Student: The target is ribonuclease HI from Alphaproteobacteria: MPEPLKLFFDGGCRPNPGRMSVAVFARGIPYVDLDKGTGDNSDAEWLALIHAMEVARTLGATDLVLLGDSMLVVTQATGKAKCRSPELRAHLARFDELKTHFTRLRIRHTGRTSNLAGIALERALDAEAALAHRAEITG

The starting minibinder is: QDSEHVYVLFKRLKNGFPFLARIPRKNVNIKENSLKARVKTKNGDDFIAFYAEDERQYEELLKKLQ

The two are predicted to dock like this:
Amino acid sequence: MPEPLKLFFDGGCRPNPGRMSVAVFARGIPYVDLDKGTGDNSDAEWLALIHAMEVARTLGATDLVLLGDSMLVVTQATGKAKCRSPELRAHLARFDELKTHFTRLRIRHTGRTSNLAGIALERALDAEAALAHRAEITG
Amino acid sequence: QDSEHVYVLFKRLKNGFPFLARIPRKNVNIKENSLKARVKTKNGDDFIAFYAEDERQYEELLKKLQ
């Protein structure tokens, strides 16, 4: 029996609202998308959860443990809180659609300092900035 | 891949994890004839950046990280 795949997820935007970016950390590898369009922190956290499910599909996993530090997203995805806005309801609908591809899916809260996806996200933003700066000075 | 974004594999030259990132093309301006660039961040991370030209190459990069 294969063990469940553990995936950390984190998302955000700076400024808020602004460009959303997301990261997933699984099997020692970060998977990052630095431009999910414009939104707010709640949207970005939801998109990070969805991104983790998409990564899990690419990795061929069917039994997932999803770990995030947004209590709002964790409680909304597990049905313990309502999604009130049209944007959040759309995220939940996408989550429900993706969930059908897995035999088991558990969502857990983890502390911010333990969220490896958050560290990966900050590192990727730094790398993007450095790559952009390199292009400017090598002109 | 869409024309506004590019997929980049960042591989560290020292200890640490590699990662794949989807980045706005305007922020990665790869002008050289090379499919790679060396990148050093303000925090001292030292990467070789490889970019994928299409989704097939992105999926090949993803498989190499496993």

Every structure and every shift in binding here is predicted, not measured.

What happens in the first round, with binder Leu20 to Glu?

Tutor: Leu20, on the binder's second strand, makes a backbone hydrogen bond with target Val32. The variant ranks lower than the starting design, which remains the incumbent. Glu20 only grazes target Pro30 and Val32, and binder Leu65 loses target Ile29. Leucine may help hold the strand in position for backbone pairing.

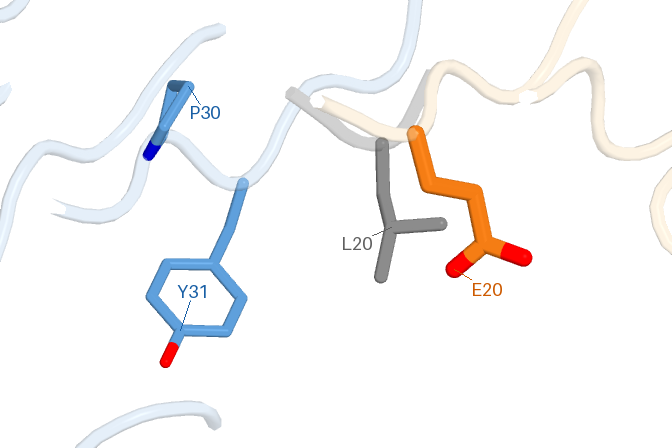
Binder Leu20 to Glu near target Pro30 and Tyr31, with the old side chain gray, the new one orange and target residues blue. Each close-up shows one of several predicted models, with close polar atoms joined by dashes; the text counts only contacts that most of the models share.

Student: What about Phe19 to Leu, Ile23 to Leu, Val28 to Leu and Glu32 to Lys?

Tutor: Binder Phe19 rests on target Pro30 and Ala124, Ile23 on target Leu34 and Glu128, and Val28 on target Leu131; Glu32 has no stable partner. The ranking hardly moves, so the incumbent stays. Leu19 adds target Ala120 and Arg123, Leu23 loses Glu128, and the other two positions behave as before. These hydrophobic swaps probably preserve most of the packing.

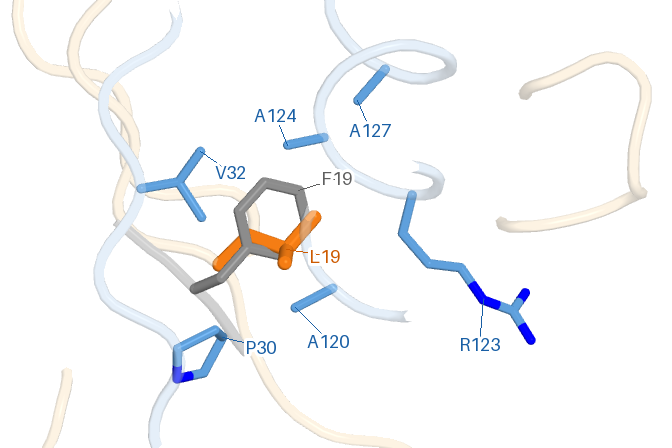
Binder Phe19 to Leu among target Pro30, Ala120, Arg123 and Ala124.

Student: And His5 to Glu with Arg38 to Glu?

Tutor: Binder His5 hydrogen-bonds to target Asp35, and the backbone of Arg38 bonds to target Arg134. This pair ranks far lower. No reliable bound arrangement emerges, so there are no new contacts to read. Repulsion between Glu5 and Asp35 is plausible, but either change could be responsible.

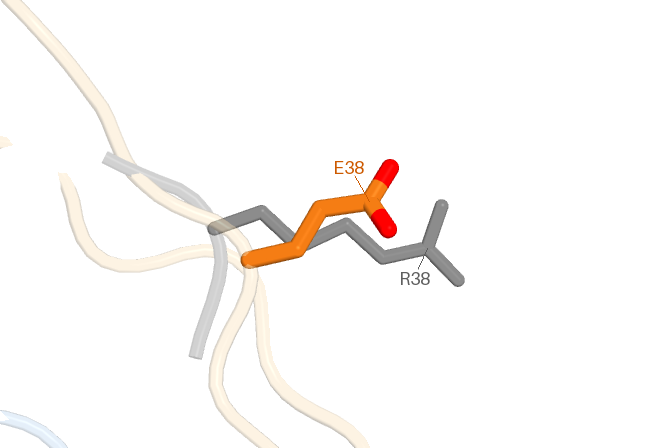
Binder Arg38 to Glu, with no target residue near enough to draw.

Student: How do Val39 to Ile and Ala52 to His fare?

Tutor: Binder Val39, on the third strand, lies against Ala130 and Leu131 of a target helix, while Ala52 makes no lasting contact. The design ranks higher and becomes the incumbent. Ile39 also reaches target Ala127, and His52 stays off the interface. The extra carbon may fill space along the helix, though neither change is tested alone.

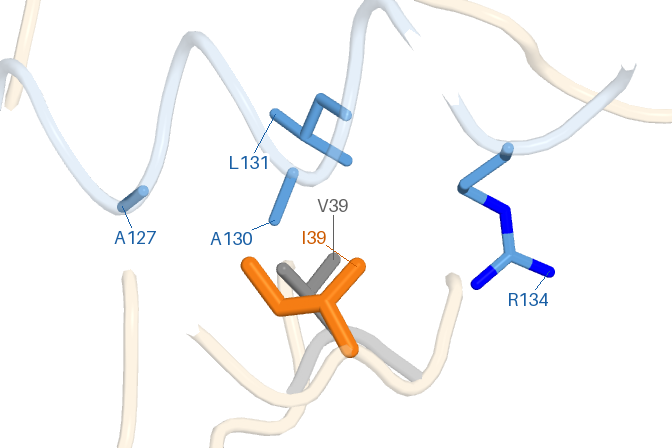
Binder Val39 to Ile beside target Ala127, Ala130, Leu131 and Arg134.

Student: What follows from Phe10 to Met with Pro24 to Asp?

Tutor: Binder Phe10 covers target Ala127 and Leu131, and Pro24 touches target Asp35. The result ranks much lower. Met10 keeps only Ala127, and Asp24 puts a negative charge beside Asp35, which loses its packing with binder His5 and its bond to binder Arg22. Reduced helix coverage and repulsion could both contribute.

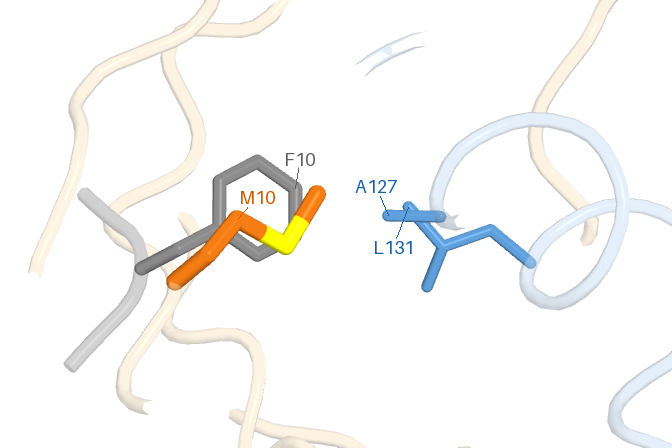
Binder Phe10 to Met beside target Ala127 and Leu131.

Student: What about His5 to Tyr and Tyr58 to Leu?

Tutor: Binder His5 both packs against and bonds to target Asp35; binder Tyr58, in the helix, just brushes target His51. Together the changes rank far lower. Tyr5 touches Asp35 without the hydrogen bond, Leu58 has no steady partner, and binder Leu20 loses a backbone bond to target Pro30. The binder may sit differently, but this round cannot say which change causes that.

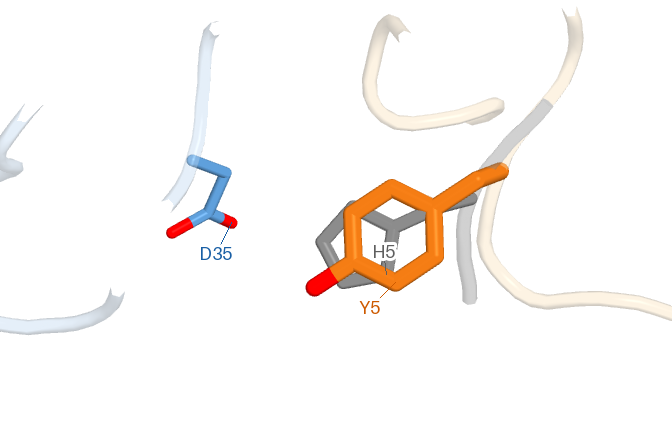
Binder His5 to Tyr near target Asp35.

Student: And Phe17 to Val combined with Leu20 to Glu?

Tutor: In the incumbent, loop residue Phe17 skims target Gly28, and Leu20 pairs its backbone with target Pro30 and Val32. The variant ranks about level and is not kept. Val17 makes no stable contact and Glu20 loses the pairing, but binder Asn27, Phe47 and Ala49 gain packing on the target helix. That may offset the cost seen earlier with Glu20.

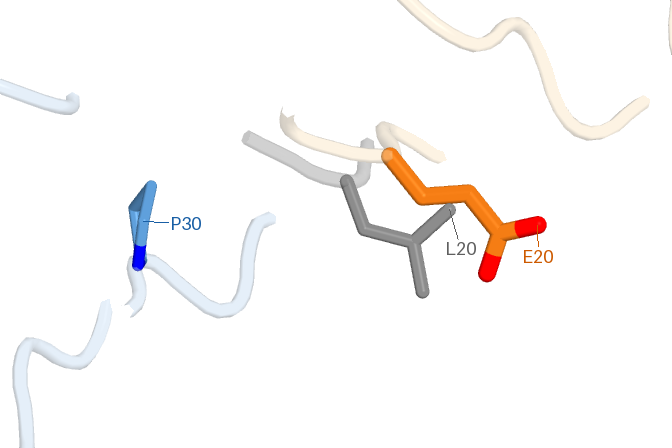
Binder Leu20 to Glu near target Pro30.

Student: How about Pro24 to Tyr with Ile39 to Tyr?

Tutor: Binder Pro24 meets target Asp35, and Ile39 fits against target Ala127, Ala130 and Leu131. The design ranks far lower, with no dependable placement on the target. Tyrosine may be too bulky at either site, but there are no contacts to confirm it.

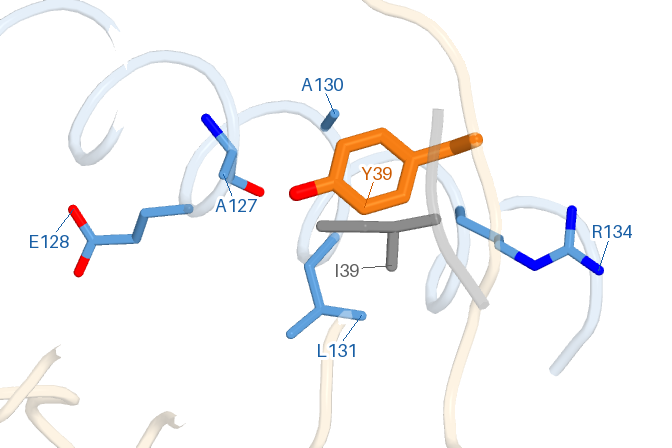
Binder Ile39 to Tyr with target Ala127, Glu128, Ala130, Leu131 and Arg134.

Student: What do Leu20 to Tyr and Thr41 to Leu do?

Tutor: Binder Leu20 supplies backbone bonds to target Pro30 and Val32, while Thr41 lies on target Asp126 and Ala127. They rank lower. Tyr20 loses those bonds. Leu41 adds target Arg123, but binder Asp45 loses its salt bridge to that arginine, and binder Asn43 its hydrogen bond to Asp126. The added bulk may disturb these polar links.

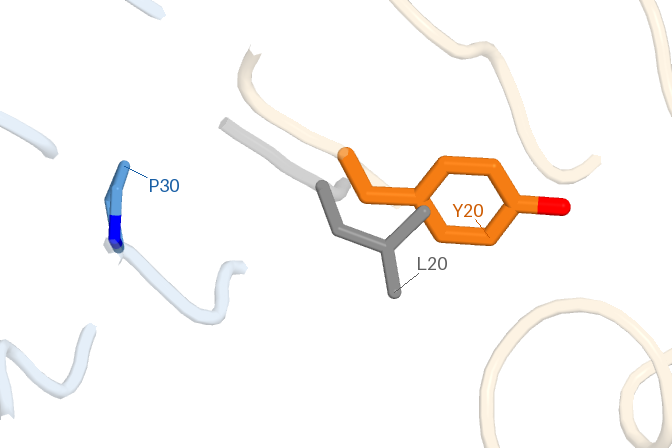
Binder Leu20 to Tyr near target Pro30.

Student: And Arg22 to Ile with Leu62 to Asp?

Tutor: Binder Arg22 pairs its backbone with target Val32 and Leu34, forms a salt bridge with target Asp33 and bonds to the backbone of target Asp35. Binder Leu62 leans on target Tyr31 and Thr58. This ranks much lower. Ile22 keeps the pairing but loses the salt bridge and the Asp35 bond, and Asp62 scarcely reaches its partners. Removing charge from a polar site and adding it to a largely hydrophobic one may both hurt.

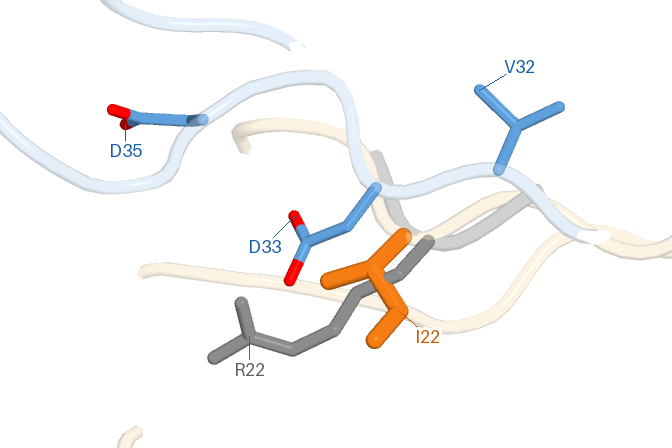
Binder Arg22 to Ile beside target Val32, Asp33 and Asp35.

Student: What about Phe19 to Met alone?

Tutor: Binder Phe19 sits between target Pro30, on a strand, and Ala124, on a helix. Methionine ranks higher and is carried forward. It keeps both partners, while binder Leu20 gains target Tyr31, and binder Ala21 and Tyr51 lose some packing. A flexible side chain may fit this gap better, although the contacts do not clearly explain the gain.

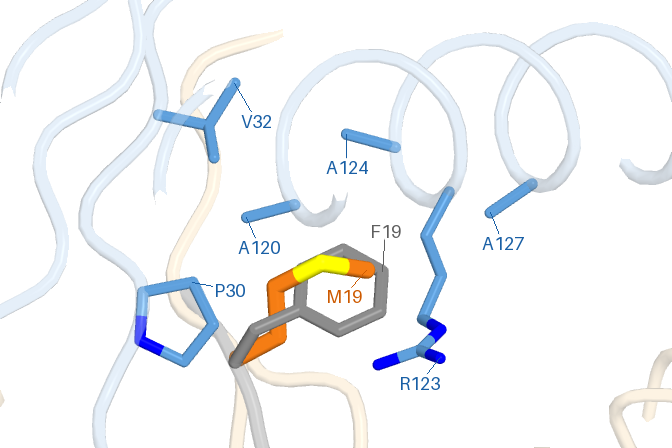
Binder Phe19 to Met among target Pro30, Val32, Arg123 and Ala124.

Student: How do Pro18 to Val, Ala21 to Val, Val28 to Ile and Asn43 to Ser fare?

Tutor: Binder Pro18 touches target Ile29, Ala21 and Val28 barely reach target Val32 and Leu131 respectively, and Asn43 bonds to target Asp126. The set ranks higher, making a new incumbent. Val21 nestles against target Val32, Leu34 and Ala124, and Ile28 settles onto Leu131, while Val18 and Ser43 keep the old partners. Fuller hydrophobic packing is a likely reason, with no single change isolated.

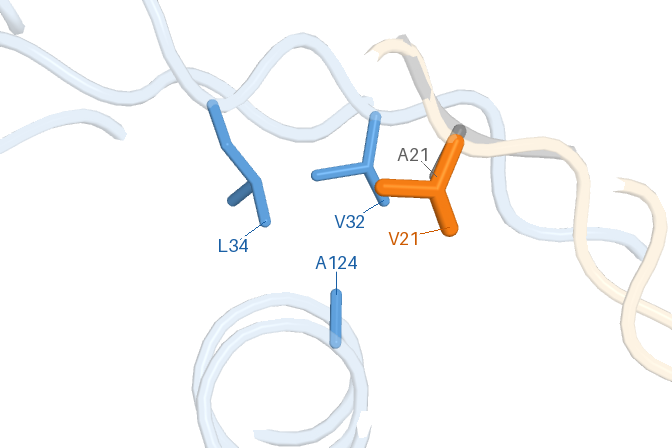
Binder Ala21 to Val among target Val32, Leu34 and Ala124.

Student: And Val18 to Leu?

Tutor: Binder Val18 rests on target Ile29. The rank is essentially unchanged, so valine stays. Leu18 only brushes target Gly28, Ile29 and Pro30, suggesting that the longer side chain finds nothing more to fill.

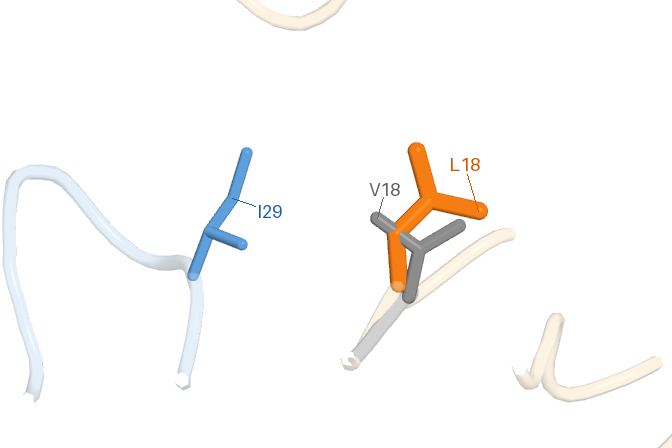
Binder Val18 to Leu beside target Ile29.

Student: What happens with Val21 to Ser and Leu62 to Gly?

Tutor: Binder Val21 contacts target Val32, Leu34 and Ala124, and Leu62 now contacts target Tyr31, Val55, Thr58 and Leu59. The pair ranks far lower. Ser21 hardly meets Val32, and Gly62 has no steady contact. Stripping two hydrophobic patches probably explains it, and glycine may also loosen the binder's helix.

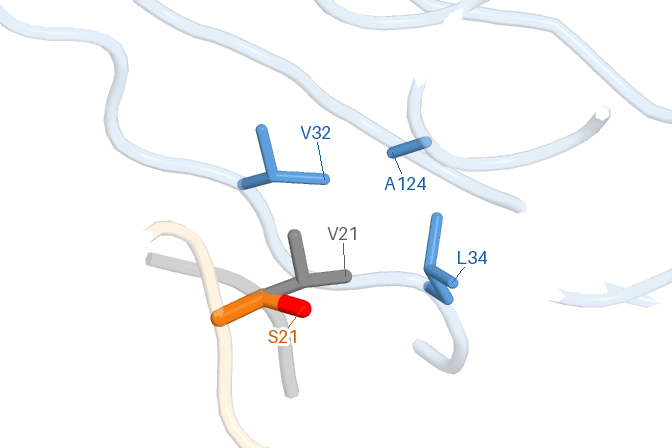
Binder Val21 to Ser among target Val32, Leu34 and Ala124.

Student: What about His5 to Tyr, this time with Pro24 to Leu?

Tutor: Both old binder residues touch target Asp35, and His5 hydrogen-bonds to it. This combination ranks higher and takes over as incumbent. Tyr5 only grazes Asp35, Leu24 packs against it, and binder Ile23 and Ile28 gain target Leu34 and Glu128 respectively. Better packing nearby may outweigh the lost bond. Tyr5 also appears in a much lower-ranked design, so it cannot simply take the credit.

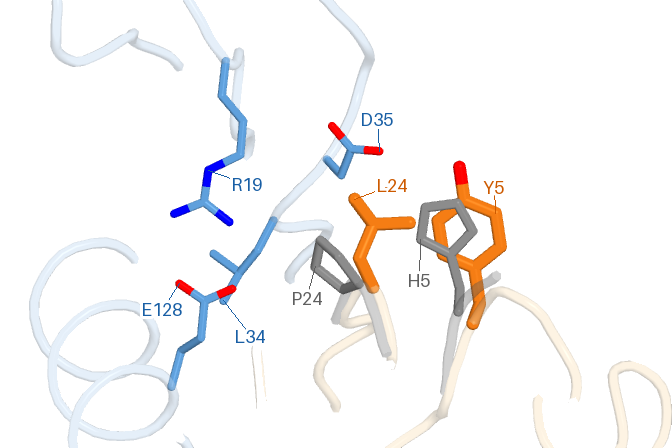
Binder Pro24 to Leu and His5 to Tyr near target Arg19, Leu34, Asp35 and Glu128.

Student: And Phe17 to Asp with Val18 to Phe?

Tutor: Binder Phe17 now lies on target Pro30 and Arg123, and Val18 on target Ile29. The variant ranks far lower, and its position on the target is uncertain. Losing the ring at one site or crowding the other might be responsible.

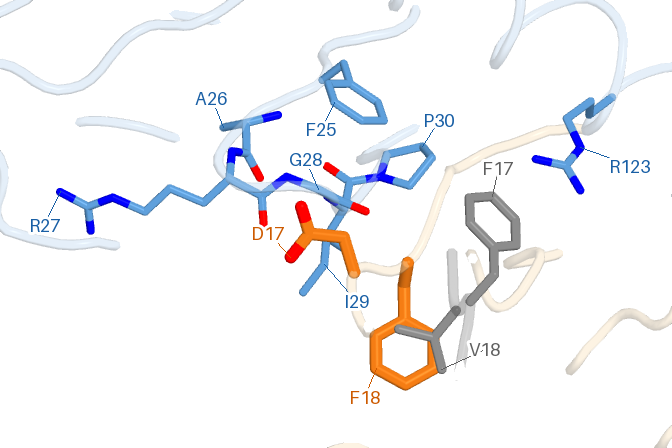
Binder Phe17 to Asp and Val18 to Phe, overlaid on the earlier design's pose near target Phe25, Ile29, Pro30 and Arg123.

Student: How about Arg38 to Ile and Phe50 to Tyr?

Tutor: Binder Arg38 bonds through its backbone to target Arg134, and Phe50 has no regular partner. The design ranks alongside the incumbent, which stays. Ile38 only skims Arg134, Tyr50 remains off the interface, and binder Phe47 gains target Arg123. The backbone bond seems dispensable, or its loss is offset.

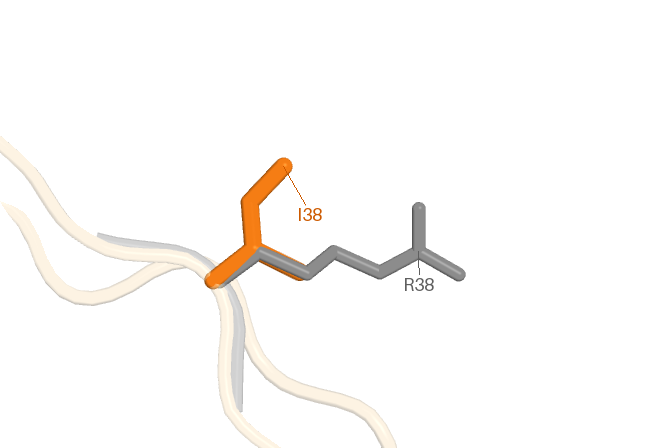
Binder Arg38 to Ile, with no target residue close enough to show.

Student: Which design is best overall?

Tutor: The incumbent from round fifteen, which ranks far higher than the start. It carries Tyr5, Val18, Met19, Val21, Leu24, Ile28, Ile39, Ser43 and His52: QDSEYVYVLFKRLKNGFVMLVRILRKNINIKENSLKARIKTKSGDDFIAFYHEDERQYEELLKKLQ

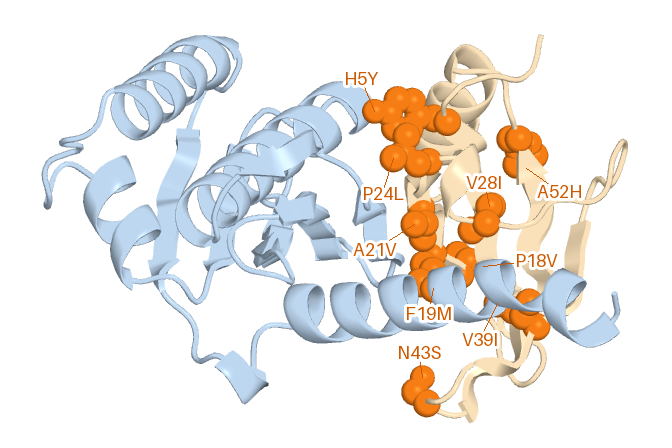
The final complex, with the target pale blue, the binder pale orange and side chains that differ from the start as orange spheres.

Student: So what does this target want from a binder?

Tutor: The predictions favor a strand that pairs with target Pro30, Val32 and Leu34 through the backbones of binder Leu20 and Arg22, with the arginine also bridging to target Asp33. They favor medium-sized hydrophobic side chains, binder Met19 and Val21, between the target's strand and helix. Binder Phe10, Ile28 and Ile39 cover that helix around Leu131, and binder Leu62 covers the patch around target Tyr31. At the edge, polar binder Ser43 and Asp45 meet target Asp126 and Arg123.

Judging mostly from combined changes, the predictions disfavor acidic residues near target Asp35, tyrosine at binder positions 20 and 39, and tiny or polar replacements at binder positions 21 and 62.